# Mutating a nanobody against KapA

The surface this nanobody covers on KapA, a serine/threonine kinase associated protein from Myxococcaceae, comprises a short strand near the N-terminus, the helix that follows, and a loop near the C-terminus. All structures and binding effects here are model predictions, and experiments could show something different.

Target sequence: MDMLPQPSRTLKFDGFWRWLQEHTQCILRCGSVDAMLYDHDDFHWVVLEEDRQHIIQVLKGKVLVGELVMAGREVTEVNVAPDPDSGTQGHFLVELMGGPKEDPQVLYHFIMAHGIDPAPGHKDLKH

Starting nanobody: EVQLVESGGGLVQPGGSLRLSCAASGSIFSIKAMAWYRQAPGKGRELVAGITSDGTTDYADSVKGRFTISRDNAKNTLYLQMNSLRPEDTAVYYCAFEIEEPRFDGTVVYWGQGTLVTVSS

Predicted complex (target, then binder):
């Protein structure tokens, strides 16, 4: 039985993507059904658009270590919820949904160190 | 940050009534729509009733004539009056506010955590 967590927020892809460009330091993990990229001490993350594709790269120095190429136009909604596996760390699961509307599928996911809406009165915090 | 808290669920006999409430708090720029959804075990989440900012309401066919959505703008509170309840109304009920968010150049749907309604003899 597939049991998706109850989202606390639902966003459009473009809003999430714009937010992500300012919060790349907060990426802990991302992937699709076929591939996973993990953060590491020596890694930094770059997000970019090329040929109508939304690209997540992880680098060590100037060396490309890994890349996730997303078809952002196939994403119908973005669901955000606290990550149930994070315990007290306060991480967030972001699921990028697509597929048929009667049978939505998770196309891509992110684990983020911080949620999208920080507490009132706080600036957006980095990892 | 916008938070939604549902209340009013419980155990009720068939034919009974319940009134659900959803209180919204936080910095709310502009509410475009509000709605109640429900999810029965093993099923997907379905729209029960919605109300747009202009006051237009919509109901699922299965609840028309039995359920009434309403709101109190002064309290940022959404209500669902549920009459003539049936066992098939058993579900977790979620409120949702569609709120315009300038940071995202569009709307964000905020969800509550849900309140359980059980209709059983």
């Amino acid at each position: 039985m597939d049991m998706l967590p109850q989202p606390s927020r639902t966003l459009k892809f473009d809003g999430f993507w714009r937010w992500l460009q300012e919060h790349t330091q907060c990426i802990l993990r991302c992937g699709s059904v076929d591939a996973m990229l993990y953060d590491h001490d020596d890694f930094h993350w770059v997000v970019l658009e090329e040929d109508r594709q939304h690209i997540i790269q992880v680098l060590k120095g100037k060396v490309l270590v890994g890349e996730l190429v997303m078809a952002g136009r196939e994403v119908t909604e973005v669901n955000v919820a606290p990550d149930p596996d994070s315990g007290t760390q306060g991480h967030f699961l972001v699921e990028l949904m697509g597929g048929p509307k009667e049978d939505p599928q998770v196309l891509y996911h992110f684990i983020m160190a911080h949620g999208i809406d920080p507490a009132p009165g706080h600036k957006d915090l980095k990892h | 940050e916008v938070q939604l808290v549902e209340s009013g669920g419980g155990l009720v006999q068939p034919g009974g009534s319940l009134r659900l409430s959803c209180a919204a708090s936080g910095s709310i720029f502009s509410i475009k729509a509000m709605a109640w959804y429900r999810q029965a075990p093993g099923k997907g989440r379905e729209l029960v009733a919605g109300i747009t900012s202009d006051g237009t309401t919509d109901y699922a066919d299965s609840v028309k004539g039995r359920f009434t959505i309403s709101r109190d703008n002064a309290k940022n509170t959404l209500y669902l009056q549920m009459n003539s309840l049936r066992p098939e109304d058993t579900a977790v009920y979620y409120c949702a506010f569609e709120i315009e968010e300038p940071r995202f150049d569009g709307t964000v749907v905020y969800w509550g955590q849900g309140t359980l309604v059980t209709v059983s003899s």

Numbering runs sequentially along each chain, without an antibody scheme. Initially, the binder's Val109 and Trp111 form backbone hydrogen bonds with Thr10 and Ser8 of the target strand, while its Glu1, Val108 and Tyr110 meet target Arg9. In CDR3, Phe104 rests against the target's Gly15, Trp19 and Ile116, flanked by salt bridges from Arg103 to target Asp117 and from Asp105 to target Arg18.

Each step mutates the best design so far and is compared with it.

## Step 1: F104R/D105N

As a variant of the starting design, F104R/D105N is a much weaker predicted binder. No reliable complex emerges. Arginine brings charge to a largely nonpolar patch, and asparagine cannot form the salt bridge with target Arg18, so either could be responsible.

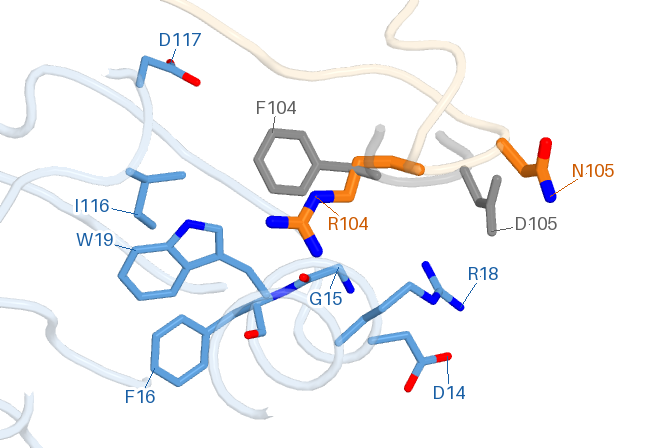
F104R/D105N laid onto the earlier pose near Gly15, Arg18 and Trp19, with old side chains gray, new ones orange and target residues blue. Only one of the repeated predictions is pictured each time, with dashes for its possible hydrogen bonds; the discussion ignores those that don't recur across predictions.

## Step 2: F104S/V109L

Our model suggests that F104S/V109L greatly hinders recognition of KapA. The binder cannot be placed with confidence. Serine is probably too small and polar to cover target Trp19 and Ile116 as Phe104 does, though the accompanying leucine prevents firm attribution.

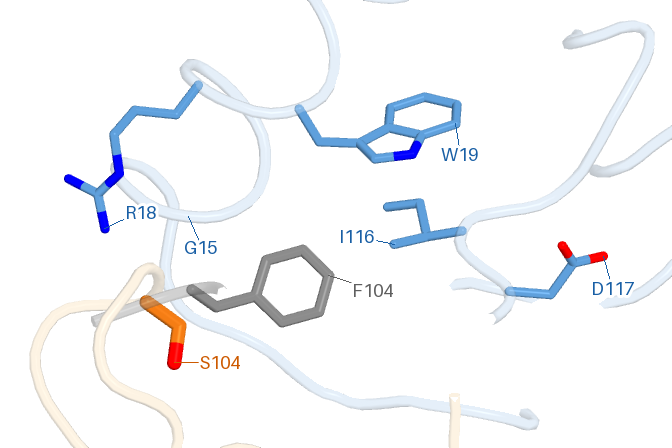
F104S beside the target's Gly15, Trp19 and Ile116.

## Step 3: R103G/T107V/Y110R

R103G/T107V/Y110R sharply weakens predicted affinity, and the binding mode becomes uncertain. Gly103 cannot keep the salt bridge to target Asp117, and Arg110 puts positive charge where tyrosine lay against target Arg9. Both are plausible costs, whereas Thr107 only grazed target Thr10.

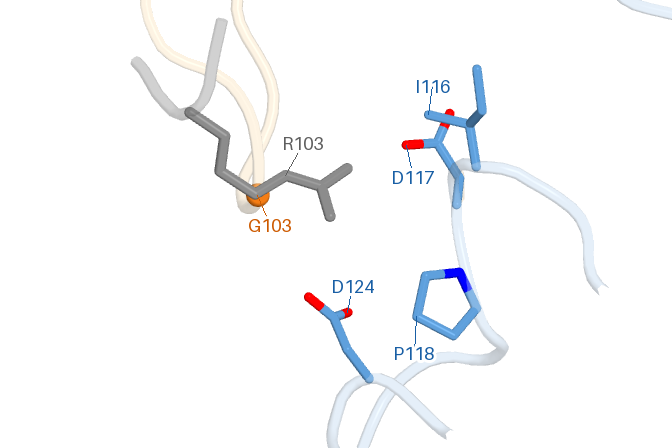
R103G laid onto the earlier pose near target Ile116, Asp117 and Pro118.

## Step 4: D105E/V109D

For D105E/V109D, the computed verdict is stabilizing for binding. Glu105 keeps the salt bridge to target Arg18, despite approaching the like-charged Asp14, and Asp109 keeps the backbone bond to target Thr10. Elsewhere, the binder's Val2 gains a backbone hydrogen bond to Arg9, and Phe104 reaches Leu11. These additions may explain the gain, and both mutations carry forward.

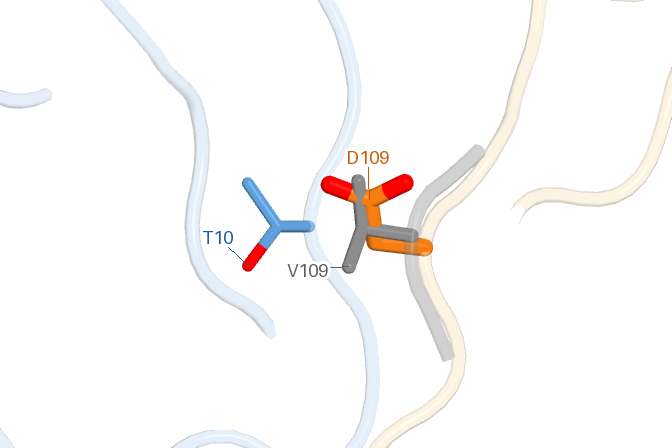
V109D next to target Thr10.

## Step 5: E105D

Judged against the best design so far, E105D confers greatly diminished predicted binding. No dependable pose remains. This variant is simply the start plus V109D, so Asp109 appears to rely on the longer Glu105, perhaps for its reach toward target Arg18.

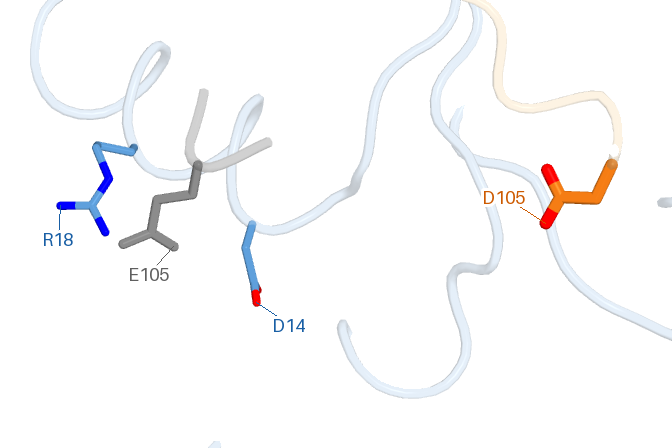
E105D laid onto the earlier pose near target Asp14 and Arg18.

## Step 6: F29G/E105D/D109L

F29G/E105D/D109L probably improves binding by a large margin, according to the model. Leu109 keeps the backbone bond and also nestles against target Thr10, whose methyl group suits a nonpolar neighbor. Arg103 gains a hydrogen bond to the backbone of target Ile116, while Asp105 now only brushes Arg18. Position 29, in CDR1, has no steady target contact before or after.

Since E105D alone was harmful, Leu109, Gly29 or both presumably supply the benefit. This becomes the best design so far, differing from the start by F29G/V109L.

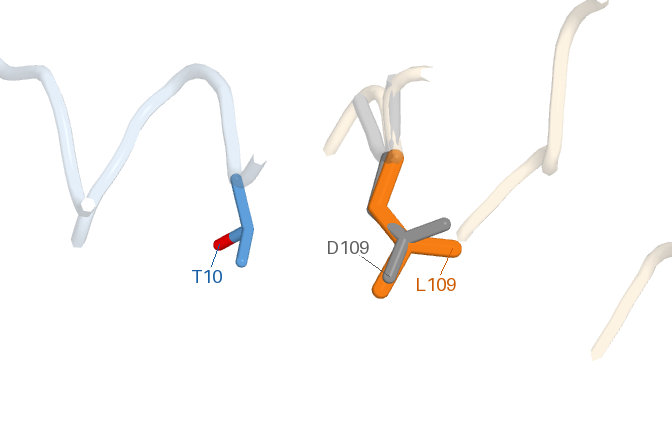
D109L next to target Thr10.

## Step 7: D105G

The D105G variant is a much weaker predicted binder. Both aspartate and glycine make only marginal contact with target Arg18, so the contacts do not explain the drop. Lost charge attraction or a floppier CDR3 might.

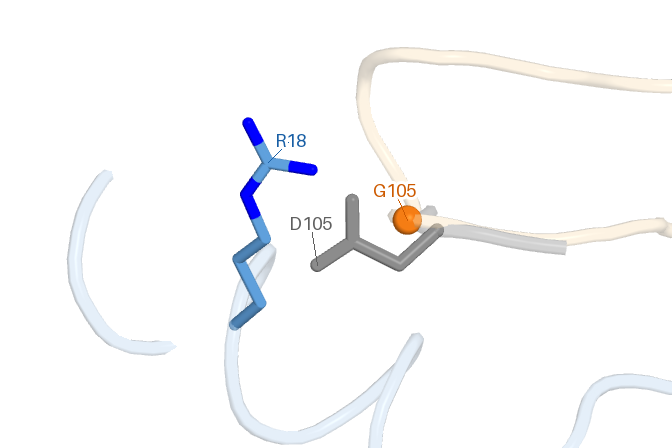
D105G beside target Arg18.

## Step 8: R103Y/D105V/L109Q

Our model suggests that R103Y/D105V/L109Q severely hinders recognition, leaving no trustworthy complex. The mutations replace the arginine that contacts target Ile116 and Pro118, remove the acid near Arg18, and make the neighbor of Thr10 polar. Their effects cannot be separated.

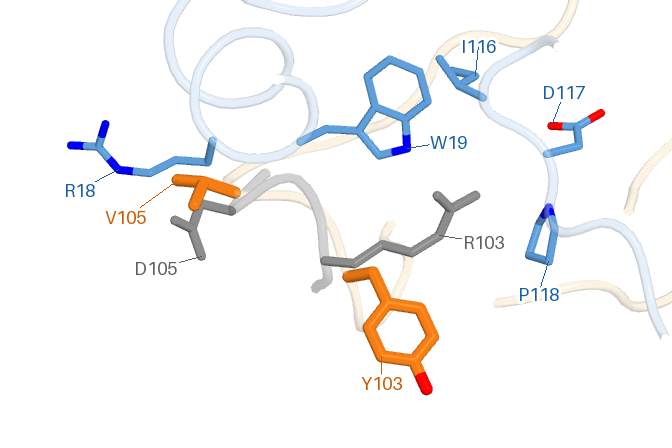
R103Y/D105V laid onto the earlier pose near target Arg18, Trp19 and Ile116 to Pro118.

## Step 9: S30I/M34Q/E98L

S30I/M34Q/E98L greatly weakens computed affinity. The pose becomes unreliable, although none of the original residues, in CDR1 and at the base of CDR3, steadily contacts KapA. The effect may be indirect: Met34 typically points into a nanobody's core, where glutamine would fit poorly.

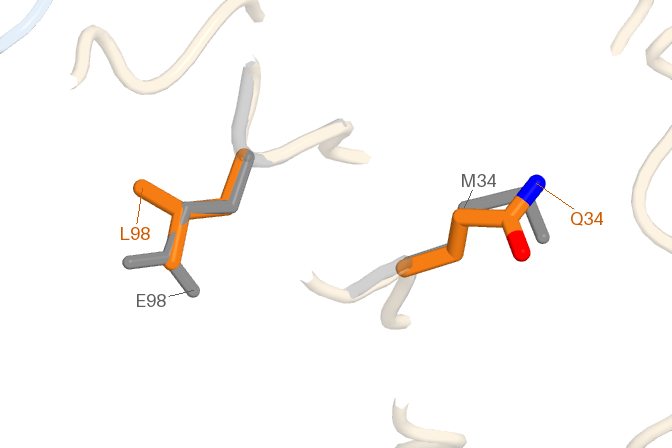
E98L and M34Q laid onto the earlier pose, with no target residue close enough to draw.

## Step 10: R103W

The prediction for R103W is that it stabilizes binding. Arginine's hydrogen bond gives way to a broad indole ring lying across the target's Ile116, Asp117 and Pro118. The binder's Phe104 trades Ile116 for Phe16, Val108 picks up Ile116, and Glu1 no longer sits near the like-charged Asp117. The loop seems to reward broad surface coverage, and Trp103 is kept.

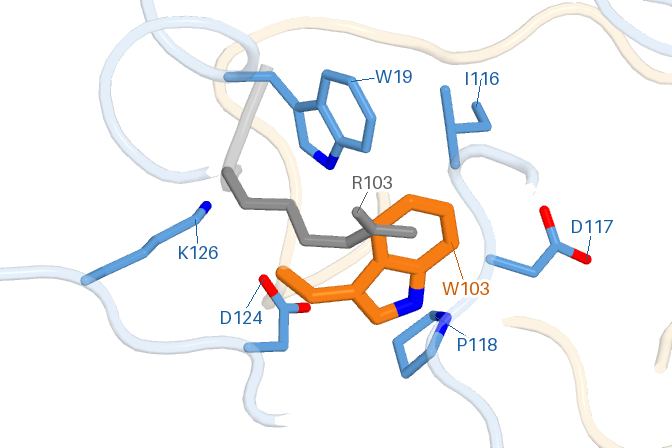
R103W against the target's Ile116, Asp117 and Pro118.

## Step 11: M34Q/E98A/W103R

Against the best design so far, M34Q/E98A/W103R confers far poorer modelled binding. The pose shifts, and the restored arginine finds no steady partner. Phe104 loses target Phe16, and Val108 loses Ile116. Undoing Trp103 likely contributes, but positions 34 and 98, still without steady target contacts, may matter too.

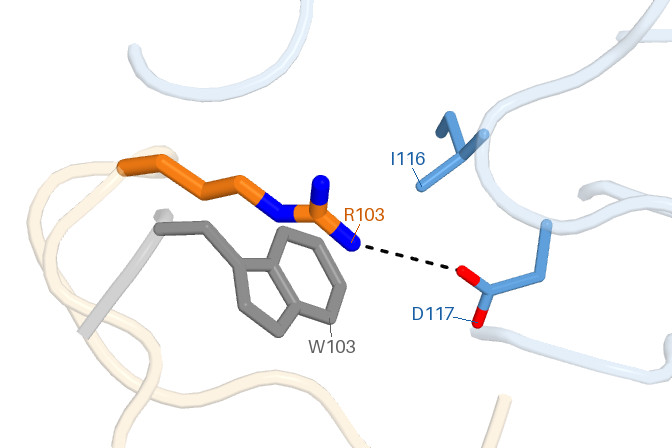
W103R near target Ile116 and Asp117, with the old binder laid onto the new pose.

## Step 12: F104L/Y110W

F104L/Y110W probably impairs binding heavily, the model indicates. Leu104 retains target Gly15 and Trp19 and touches Ile116, but misses Leu11 and Phe16, suggesting it fills the site less well. Trp110 meets target Arg9 as tyrosine did. The binder shifts, losing the Val2 bond to Arg9 and the Val108 contact with Ile116.

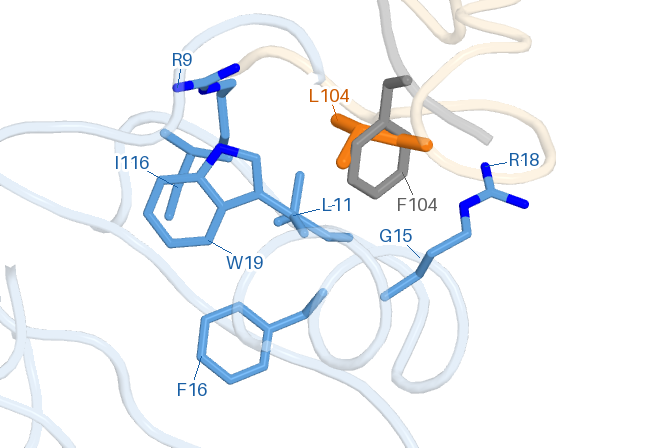
F104L among the target's Leu11, Gly15, Phe16 and Trp19.

## Step 13: P102E/F104S/T107Y

As a variant, P102E/F104S/T107Y is expected to bind much more weakly. Ser104 merely skims target Gly15, abandoning most of phenylalanine's site. Glu102 and Tyr107 make only faint contact with target Arg18 and Leu11, respectively. The binder's Trp103 trades Asp117 for Leu11, and Glu1 moves against Asp117. The emptied hydrophobic site is the likeliest cost.

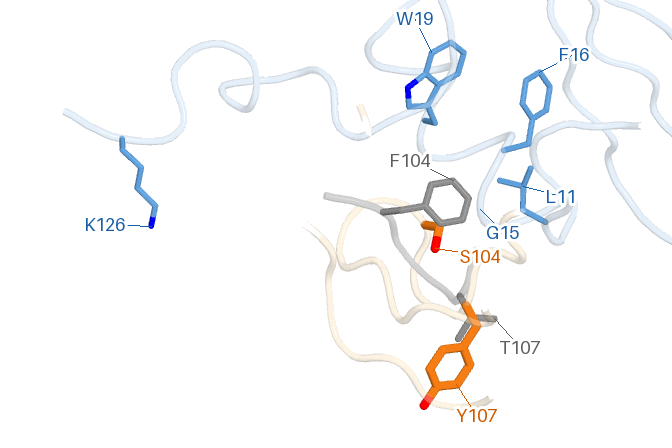
F104S/T107Y near target Leu11, Gly15, Phe16 and Trp19.

## Step 14: D105N/Y110W

Our model suggests that D105N/Y110W strongly hinders recognition. In the best design so far, Asp105 again forms a salt bridge with target Arg18, which neutral asparagine hardly reaches. Trp110 adds no new partner beyond target Arg9, and the binder's Glu1 approaches Asp117. The lost charge pair is a plausible cause, though tryptophan may share the blame.

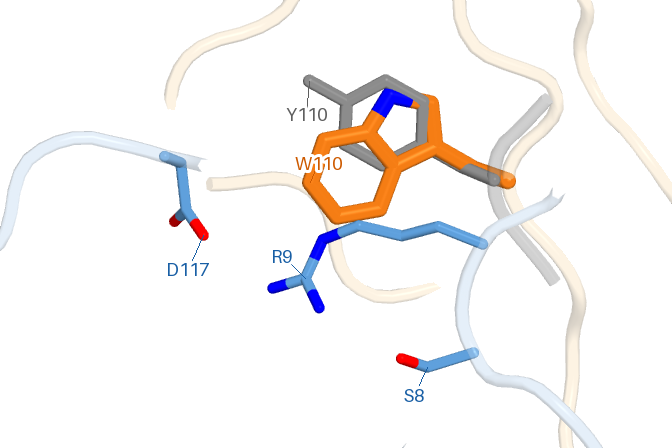
Y110W near the target's Ser8, Arg9 and Asp117.

## Step 15: D105W/L109N/Y110W

D105W/L109N/Y110W markedly weakens predicted affinity. Trp105 spreads over the target's Gly15, Arg18, Trp19 and Glu22 but forfeits the salt bridge. Asn109 and Trp110 keep their predecessors' contacts. The binder's Glu1 gains a salt bridge to Arg9 and Trp111 leans on Thr10, while Val2 loses its Arg9 bond and Val108 loses Ile116. Extra helix coverage apparently cannot offset the combined losses.

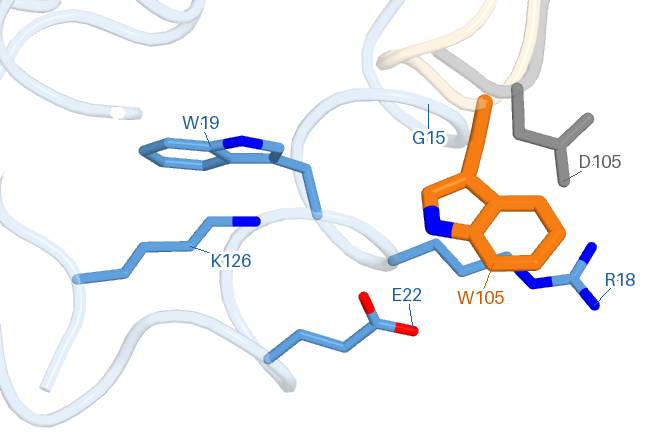
D105W against target Gly15, Arg18, Trp19 and Glu22.

## Step 16: F104Y

The model's verdict on F104Y is strongly destabilizing for binding. Adding just a hydroxyl leaves no credible pose. The site formed by target Leu11, Gly15, Phe16 and Trp19 probably lacks the room or the hydrogen bond partner it needs.

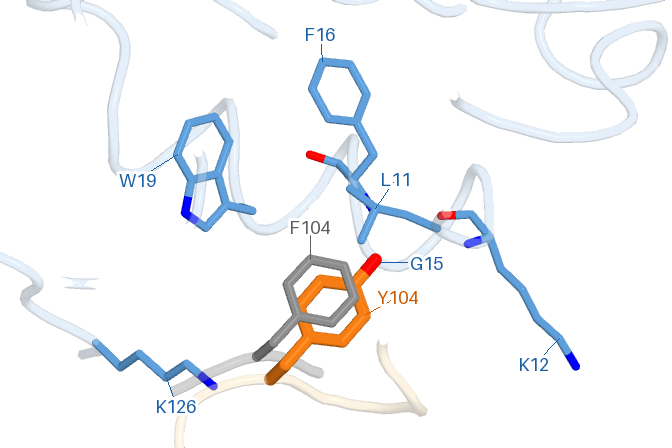
F104Y laid onto the earlier pose among target Leu11, Gly15, Phe16 and Trp19.

## Step 17: L109T

Compared with the best design so far, L109T confers essentially no change in predicted binding. Threonine preserves both the backbone bond and the close contact with target Thr10, so leucine's full bulk seems unnecessary. Leu109 stays.

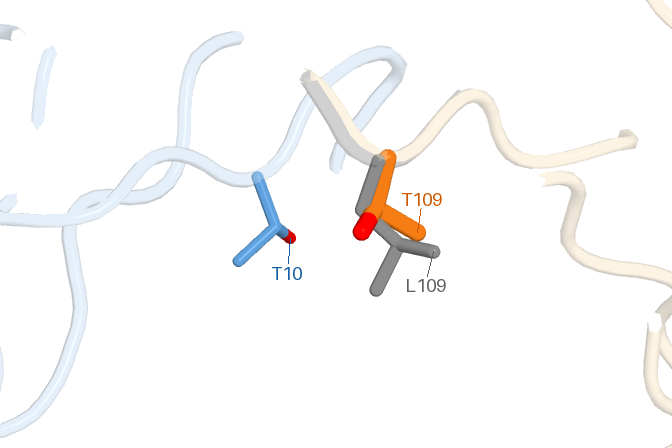
L109T next to target Thr10.

## What KapA wants from a binder

The overall best design comes from step 10 and carries F29G/R103W/V109L. It has a confidently modelled interface and is predicted to bind far better than the start.

Final nanobody: EVQLVESGGGLVQPGGSLRLSCAASGSIGSIKAMAWYRQAPGKGRELVAGITSDGTTDYADSVKGRFTISRDNAKNTLYLQMNSLRPEDTAVYYCAFEIEEPWFDGTVLYWGQGTLVTVSS

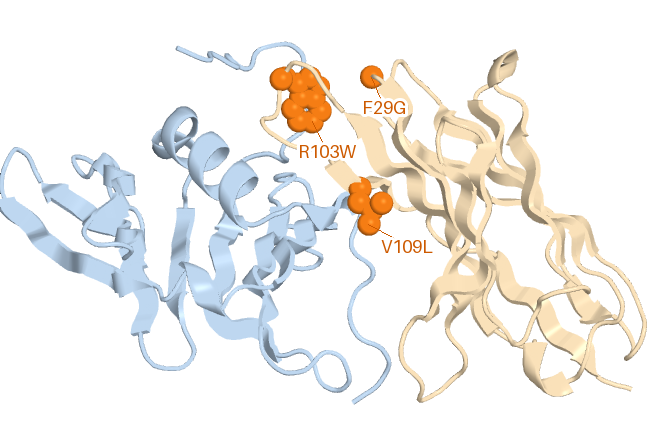
The final complex, with KapA pale blue, the binder pale orange and side chains that differ from the start as orange spheres.

Along the target strand, the predictions favor backbone pairing through binder positions 109 and 111. Leucine and threonine serve about equally at 109, while aspartate depends on context. Val108 and Tyr110 cover target Arg9, with Val108 also reaching Leu11 and Ile116. Every variant replacing Tyr110 fares worse, though all carry other mutations.

At the helix, they favor phenylalanine at binder position 104 and an acid at 105, facing target Arg18. At the Ile116 to Pro118 loop, they prefer tryptophan to arginine at binder position 103.

Avoid smaller or more polar residues at 104, even tyrosine, and uncharged ones at 105. Be cautious with binder positions 34 and 98, which lack steady target contacts yet are mutated in combinations predicted to bind much worse.